The target is bacterial 6-carboxy-5,6,7,8-tetrahydropterin synthase.

Target sequence: MYKLSALQNFSSAHYLNDYNGDCARLHGHNWKVLVEVSAAKLDASGMAVDFKDLNEIAWKVIGKFDHQVINEIEPFKTINPTAENLARYFYEEIKNYLPDNVKMGKIGLWETEKYLVEYCEL

Starting nanobody, numbered sequentially along its chain: QVQLQESGGGLVQAGGSLRLSCAVSGSDITDFYMDWYRQAPGKQRELVASLIGSSATKYADSVKGRFTITRDNAKNTVYLQMNSLKPEDTAVYYCHAEHIYYNRYSDEYEYWGQGTQVTVSS

Backbone model:
């Protein structure tokens, strides 16, 4: 079993509904995303997946939020754009683009440099 | 300046095959997510196939197993191989390109071809 990871960064703003703190106001972050996938087998070139391809797949999902207000993009017009909800969204959407021989592993999401939310399926 | 030109459409009997081509000019095809869409009369345009990088593909359920998207970087061209064609596949087929790295910052982040007619007779 091989595990492969790519890091993505994006910058966006959000606000959180139903809070009476500073997070209820529009504010921005430089987000970092870890995209981890796995493969059981290598191709003839000895690769599980080309990292350029992995980066492009990840950006297809993550990139639509870059330089945006997250609350203005589905599904976050109706789902509160917490780090947990973003991480799950990235996981589920990236999974849909993976080649058949590559399985989704996990998403790691840093809203700030100090704190990490991870999402994976059991 | 970026232009997409489809070709390869036509009339074919059910069970037959066609290969559509989309030649990209004005930029390198590897700068884009490449897709095929189709629009039947009176219907909304729908995604048929997506290609990310060299091997990541996604297909509409109605075409999975029958259609294959590929690209040739040297010819700057994306293809849609359509096998086991059905009358329901009758539509105008559109090539679509979306910039991988600029799609959120520019009005010029996506491009459409003019379309090619595919007609499948029973």
């Amino acid at each position: 079993m091989y595990k492969l990871s790519a890091l993505q960064n994006f910058s966006s703003a959000h606000y959180l509904n139903d809070y009476n703190g500073d997070c209820a106001r529009l504010h921005g972050h430089n987000w970092k995303v870890l995209v981890e996938v796995s493969a059981a087998k290598l191709d003839a070139s000895g690769m599980a997946v080309d990292f350029k391809d992995l980066n492009e797949i990840a950006w297809k999902v993550i990139g639509k939020f870059d330089h945006q207000v997250i609350n203005e993009i589905e599904p976050f017009k109706t789902i509160n754009p917490t780090a947990e909800n973003l991480a799950r969204y990235f996981y589920e959407e990236i999974k849909n683009y993976l080649p058949d021989n590559v399985k989704m592993g996990k998403i790691g999401l840093w809203e700030t440099e100090k704190y990490l939310v991870e999402y994976c399926e059991l | 300046q970026v232009q997409l030109q489809e070709s390869g459409g036509g009339l074919v009997q059910a069970g037959g095959s066609l290969r559509l081509s989309c030649a990209v000019s004005g930029s390198d095809i590897t700068d884009f997510y490449m897709d095929w869409y189709r629009q039947a009369p009176g219907k909304q345009r729908e995604l048929v196939a997506s290609l990310i990088g060299s091997s990541a593909t996604k297909y509409a359920d109605s075409v999975k197993g029958r259609f294959t998207i590929t690209r040739d970087n040297a010819k700057n061209t994306v293809y849609l191989q359509m096998n086991s064609l059905k009358p329901e596949d009758t539509a105008v087929y559109y090539c679509h390109a979306e910039h991988i790295y600029y799609n959120r910052y520019s009005d010029e982040y996506e491009y459409w071809g003019q379309g090619t007619q595919v007609t499948v007779s029973s």

All structures and binding outcomes here are predictions, unsupported by any experimental measurement.

The first variant, I52L in the binder's CDR2, was predicted to bind worse than its parent, the starting nanobody. Ile52 had rested against target Glu56, Ile57, Lys60 and Tyr97. Leucine is similarly hydrophobic but branches farther from the backbone, so shape may have mattered, although the variant could not be placed reliably enough to show how.

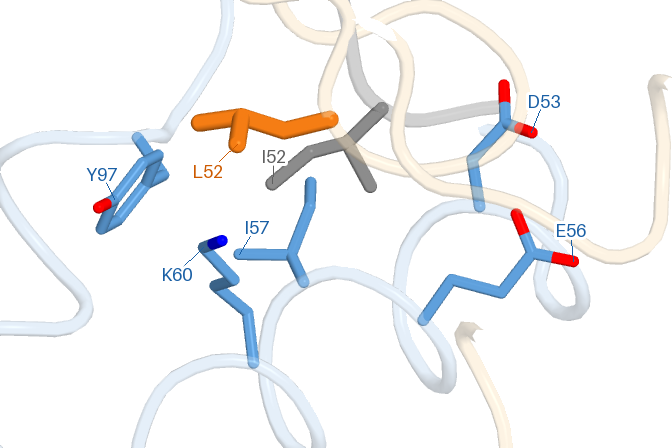
I52L laid onto the parent's pose, with the old side chain gray, the new one orange, and target Glu56, Ile57, Lys60 and Tyr97 blue. Throughout, dashed lines are the polar contacts of just the one model drawn; some don't hold up in repeat predictions, and the text doesn't count them.

With Y33R+N103A, predicted affinity decreased. Binder Tyr33, in CDR1, had lain against target Glu56 and Lys60 and hydrogen-bonded to their backbones, while Asn103 in CDR3 had no stable partner. The new contacts were uncertain. Exchanging a flat ring for a flexible, charged chain was a plausible cost, but the two replacements were not separated.

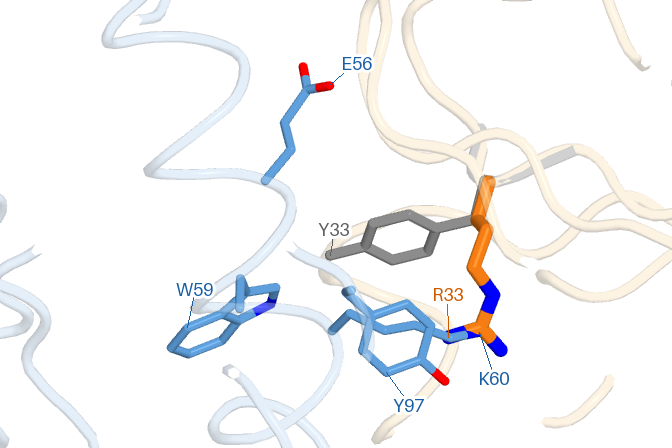
Y33R superimposed on the parent's pose, near target Glu56, Trp59, Lys60 and Tyr97.

S54I, in CDR2, was predicted to be deleterious. Ser54 had hydrogen-bonded to target Asp53 through both its backbone and its hydroxyl. No dependable pose emerged, but isoleucine cannot make the side-chain bond, and its hydrocarbon bulk probably made a poor neighbor for a carboxylate.

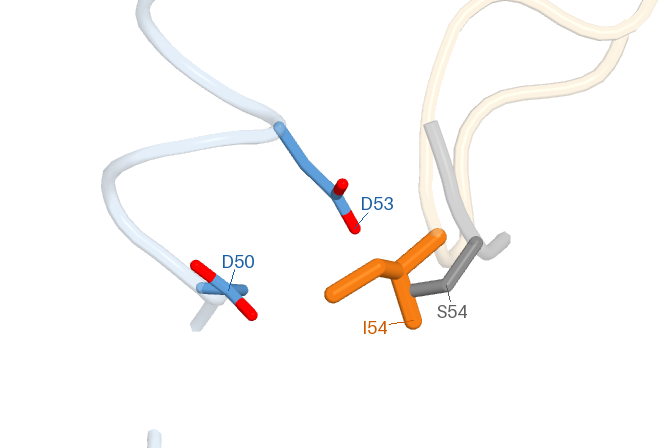
S54I overlaid on the parent's pose, beside target Asp50 and Asp53.

The variant Y33F+R104L was inferior by the score. It kept the ring at binder position 33 but removed the hydroxyl, and it took the charge from CDR3's Arg104, which had only grazed target Lys64 and Gln68. With no trustworthy model of the complex, neither replacement could be singled out.

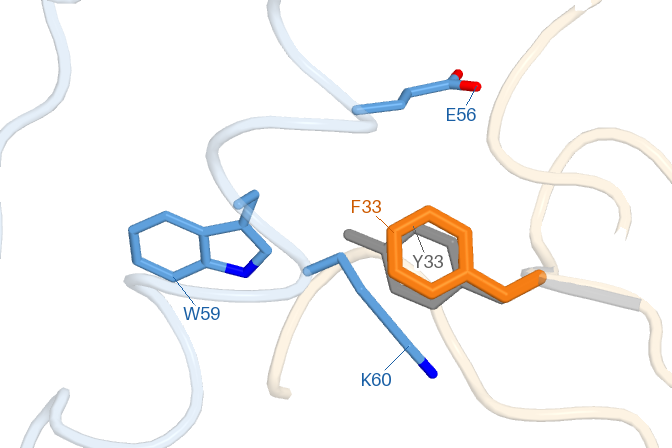
Y33F set onto the parent's pose, with target Glu56, Trp59 and Lys60.

Pairing CDR1 and CDR2 replacements in T30L+G53R was predicted to be damaging. Binder Thr30 had been marginally in contact with target Lys52 and Glu56, whereas the backbone of binder Gly53 had hydrogen-bonded to Glu56. Arginine might seem suited to this acidic patch, but losing glycine's small size and flexibility may have disturbed the loop. The variant's placement was too doubtful to tell.

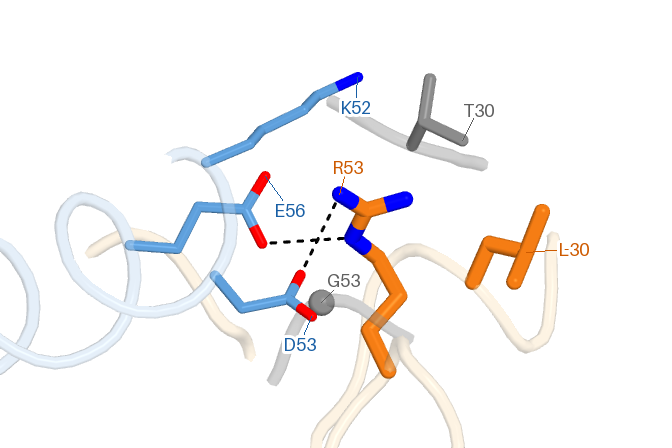
T30L+G53R with target Lys52, Asp53 and Glu56.

I100A+R104F, both in CDR3, lowered predicted affinity. Ile100 had leaned on target Glu56 and used its backbone to hydrogen-bond to target Trp59, while Arg104 was peripheral. Alanine could in principle keep a backbone bond but offers much less packing surface. That explanation remained tentative, given the second replacement and an unreliable pose.

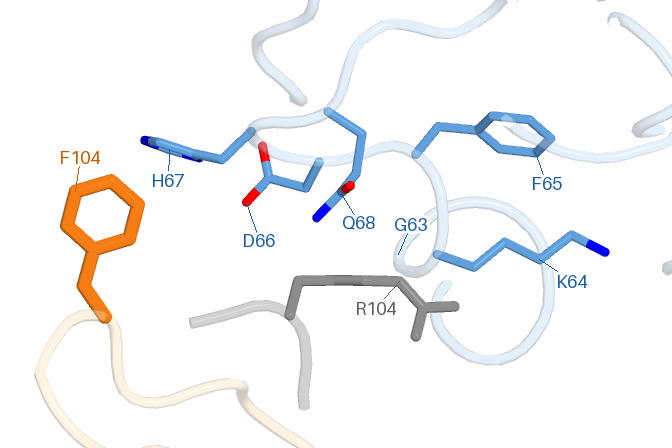
R104F laid onto the parent's pose, along the target stretch from Gly63 to Gln68.

T30R+I52R put arginines into CDR1 and CDR2 and was predicted to bind worse. Thr30 had contributed little contact, but Ile52 had sat among target Glu56, Ile57, Lys60 and Tyr97. A long cationic side chain may have been hard to accommodate so close to Lys60, though its actual contacts could not be established.

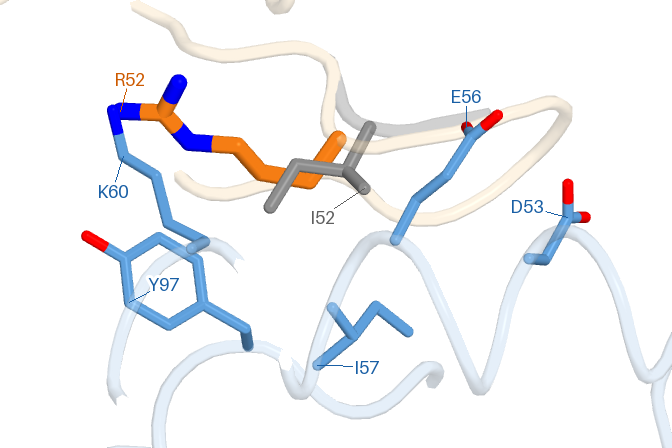
I52R superimposed on the parent's pose, among target Asp53, Glu56, Ile57, Lys60 and Tyr97.

Y33H was predicted to be roughly neutral, and the starting nanobody remained the parent. Like tyrosine, histidine has a flat ring that can hydrogen-bond, so it may have filled a similar role against target Glu56 and Lys60. The model was not certain enough to confirm this.

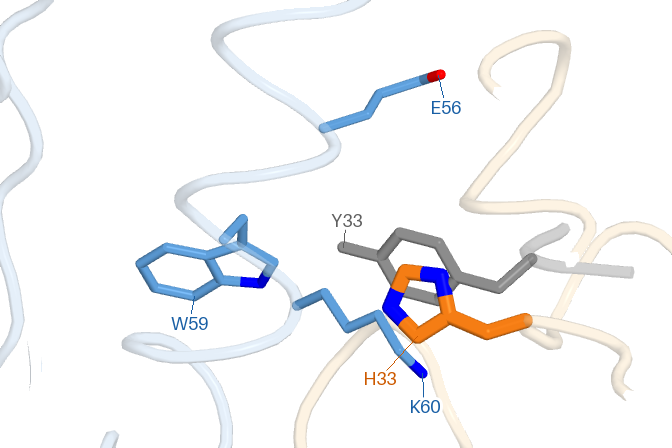
Y33H beside target Glu56, Trp59 and Lys60.

For A56F+R104M, predicted affinity fell. Ala56 in CDR2 had touched target Ile57 in a spot that perhaps lacked room for a phenyl ring, and methionine removed Arg104's charge from the edge of the interface. Either could have contributed, and no convincing pose was available to distinguish them.

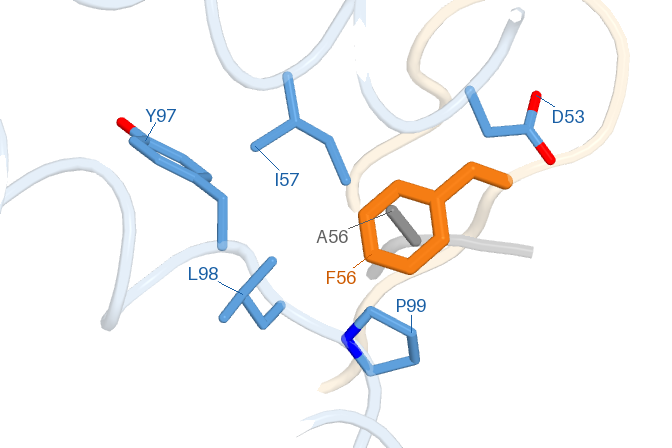
A56F near target Asp53, Ile57, Tyr97 and Pro99.

R104P on its own was predicted to be deleterious. Arg104's faint contacts with target Lys64 and Gln68 did not explain this, and the variant's own contacts were unresolved. Proline may have constrained CDR3, or the arginine may have mattered in itself, since every variant lacking it had been inferior.

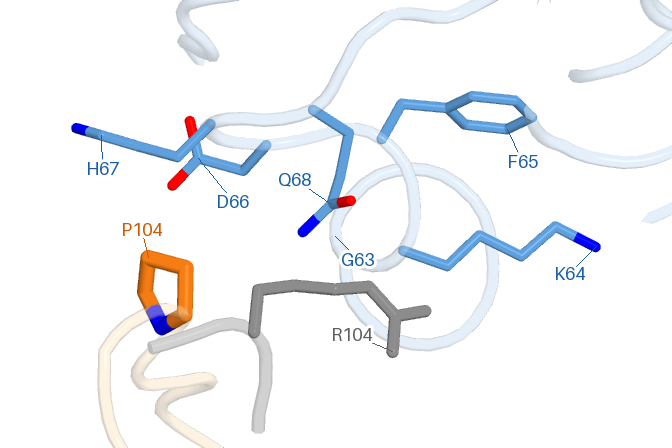
R104P overlaid on the parent's pose, facing target residues Gly63 through Gln68.

I52H+Y101K was predicted to bind better and became the parent. In place of isoleucine's packing against four target residues, binder His52 lay against target Tyr97 and hydrogen-bonded to its backbone. Position 101 in CDR3 had no persistent contact before or after. A compact ring that both packs and hydrogen-bonds may have suited position 52 better than leucine or arginine, although I52H was never tested alone.

The binder also shifted. Its Tyr33 gave up the bonds to the backbones of target Glu56 and Lys60 and gained packing against Ile57 and Tyr97. In CDR2, the backbone of Ser55 formed a hydrogen bond to target Asp53, while Ala56 left target Ile57.

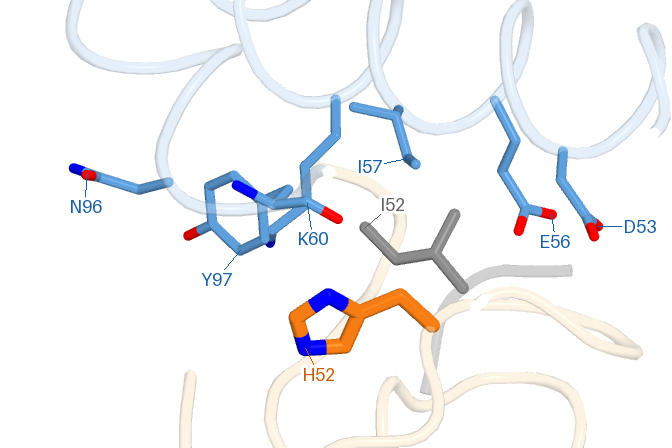
I52H with target Glu56, Ile57, Lys60, Asn96 and Tyr97.

On this parent, Y33F produced a large increase in predicted affinity and was carried forward. Tyr33 had been hydrogen-bonding to target Glu56 and the backbone of Ile57. Phe33 lost those bonds but stayed nestled among Glu56, Ile57, Lys60 and Tyr97. Binder His52 gained contact with target Ile57, and the backbone of binder Ala56 bonded to target Asp53, while a salt bridge between binder Arg104 and target Glu72 disappeared.

Burying a hydroxyl means stripping away its water, and in the shifted pose its hydrogen bonds may not have repaid that cost. The same replacement had been part of an inferior variant earlier, but with R104L and on a different parent. A replacement can therefore be worth retesting alone once its surroundings change.

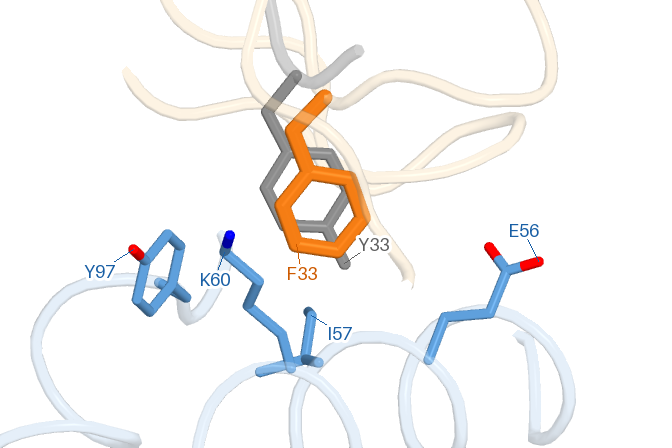
Y33F among target Glu56, Ile57, Lys60 and Tyr97.

F33L was predicted to be severely damaging. Of the four target residues that Phe33 had contacted, leucine kept only Tyr97. Binder His52 lost its hold on Tyr97 and turned to target Asp53 and Glu56, and binder Ser54 lost its backbone bond to Asp53. Hydrophobicity alone seemed insufficient: the broad ring probably both filled this site and helped keep CDR2 in register.

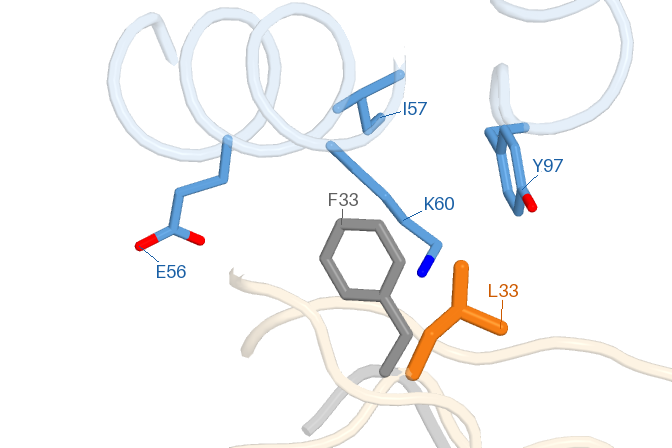
F33L with target Glu56, Ile57, Lys60 and Tyr97.

A56P+I100T was far inferior by the score. Binder Ala56 had contacted target Asp53 and Pro99, with a backbone hydrogen bond to Asp53, and binder Ile100 had rested on target Glu56. Proline has no amide hydrogen to donate, and threonine is smaller and more polar than isoleucine. Both contacts may have suffered, though the variant could not be positioned with any certainty.

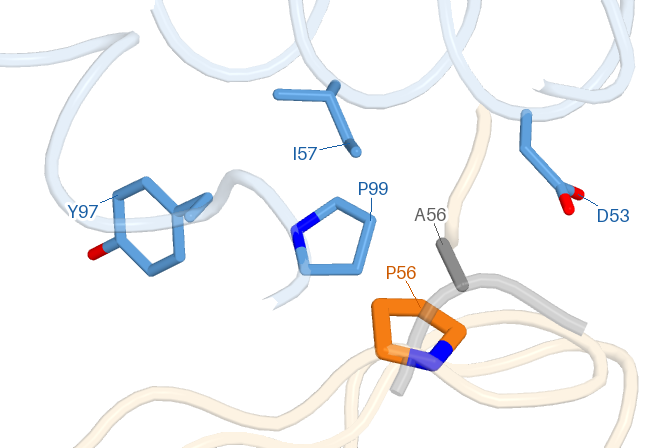
A56P near target Asp53, Ile57, Tyr97 and Pro99.

H99R+K101Y, which restored the original tyrosine in CDR3, was predicted to be advantageous and became the parent. Arg99 kept the backbone hydrogen bond that His99 had made to target Lys60. Tyr101 settled against target Trp59, whereas Lys101 had lacked a lasting partner. Neighboring binder Tyr102 gained hydrogen bonds to the side chain and backbone of Lys60, plus contact with target Gly63.

In exchange, binder Glu98 lost its salt bridge to Lys60, and binder Arg104 lost contact with target Gln68. The added aromatic contacts may have outweighed these losses, but the benefit could not be assigned to either replacement alone.

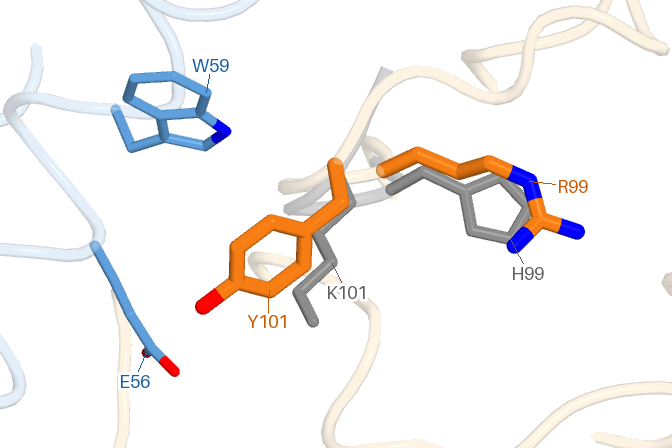
H99R+K101Y with target Glu56 and Trp59.

With S55P+A56P in CDR2, predicted affinity decreased sharply, and the parent was retained. Both original residues had hydrogen-bonded to target Asp53 through their backbones, and Ser55 had added a bond from its hydroxyl. Consecutive prolines would remove those donors and stiffen the loop, a likely explanation even without a reliable structure of the variant.

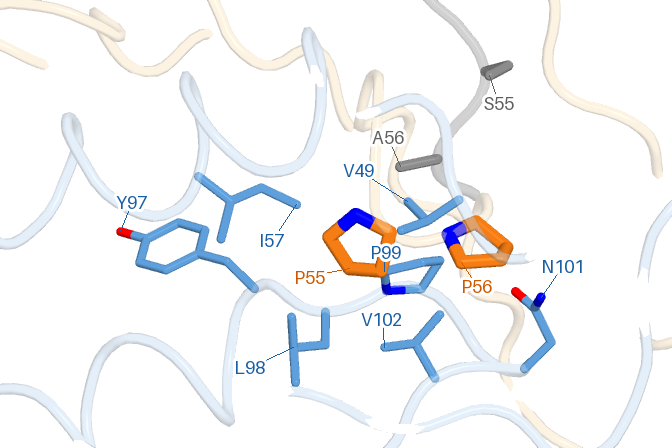
S55P+A56P laid onto the parent's pose, near target Ile57, Tyr97, Leu98 and Pro99.

The best design overall carried Y33F+I52H+H99R, with position 101 back at tyrosine. It was predicted to bind far better than the starting nanobody, and its interface was modelled with confidence.

Final sequence: QVQLQESGGGLVQAGGSLRLSCAVSGSDITDFFMDWYRQAPGKQRELVASLHGSSATKYADSVKGRFTITRDNAKNTVYLQMNSLKPEDTAVYYCHAERIYYNRYSDEYEYWGQGTQVTVSS

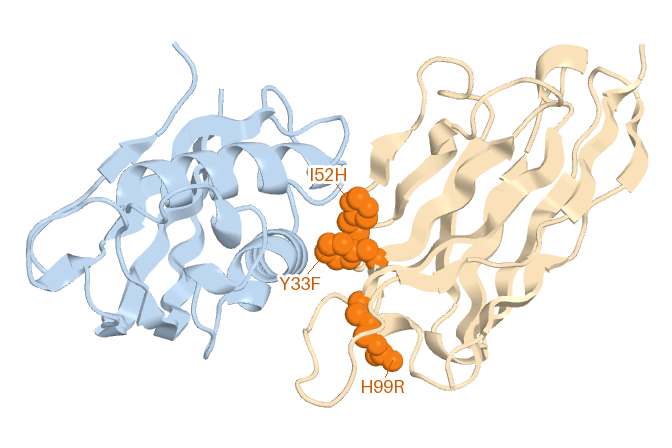
The whole final complex, with the target pale blue, the binder pale orange and the side chains of Y33F+I52H+H99R as orange spheres.

Taken together, the predictions favored flat rings against the target's helical patch of Glu56, Ile57, Lys60 and Tyr97. Binder position 33 did best as phenylalanine once position 52 was histidine, which could both pack and hydrogen-bond to the backbone of target Tyr97. Around target Asp53, they favored small CDR2 residues with free backbone amides, namely Ser54, Ser55 and Ala56, with the serine hydroxyls adding further bonds. Target Asp100 was engaged by binder Thr57, Lys58 and Tyr59 and by a salt bridge from the binder's framework Lys64, though none of these positions was varied.

In CDR3, the favored arrangement placed Glu98 against target Lys60 and Tyr97, the backbone of Arg99 at Lys60, hydrophobic Ile100 on target Glu56, and the aromatic Tyr101 and Tyr102 along the target helix from Trp59 to Lys64. Single replacements argued against leucine at binder position 33 or 52, isoleucine at 54 and proline at 104. Paired replacements argued, less directly, against arginine at 33, 52 or 53, a bulky ring at 56, a smaller residue at 100 and, most strongly, prolines in the CDR2 backbone that faced target Asp53.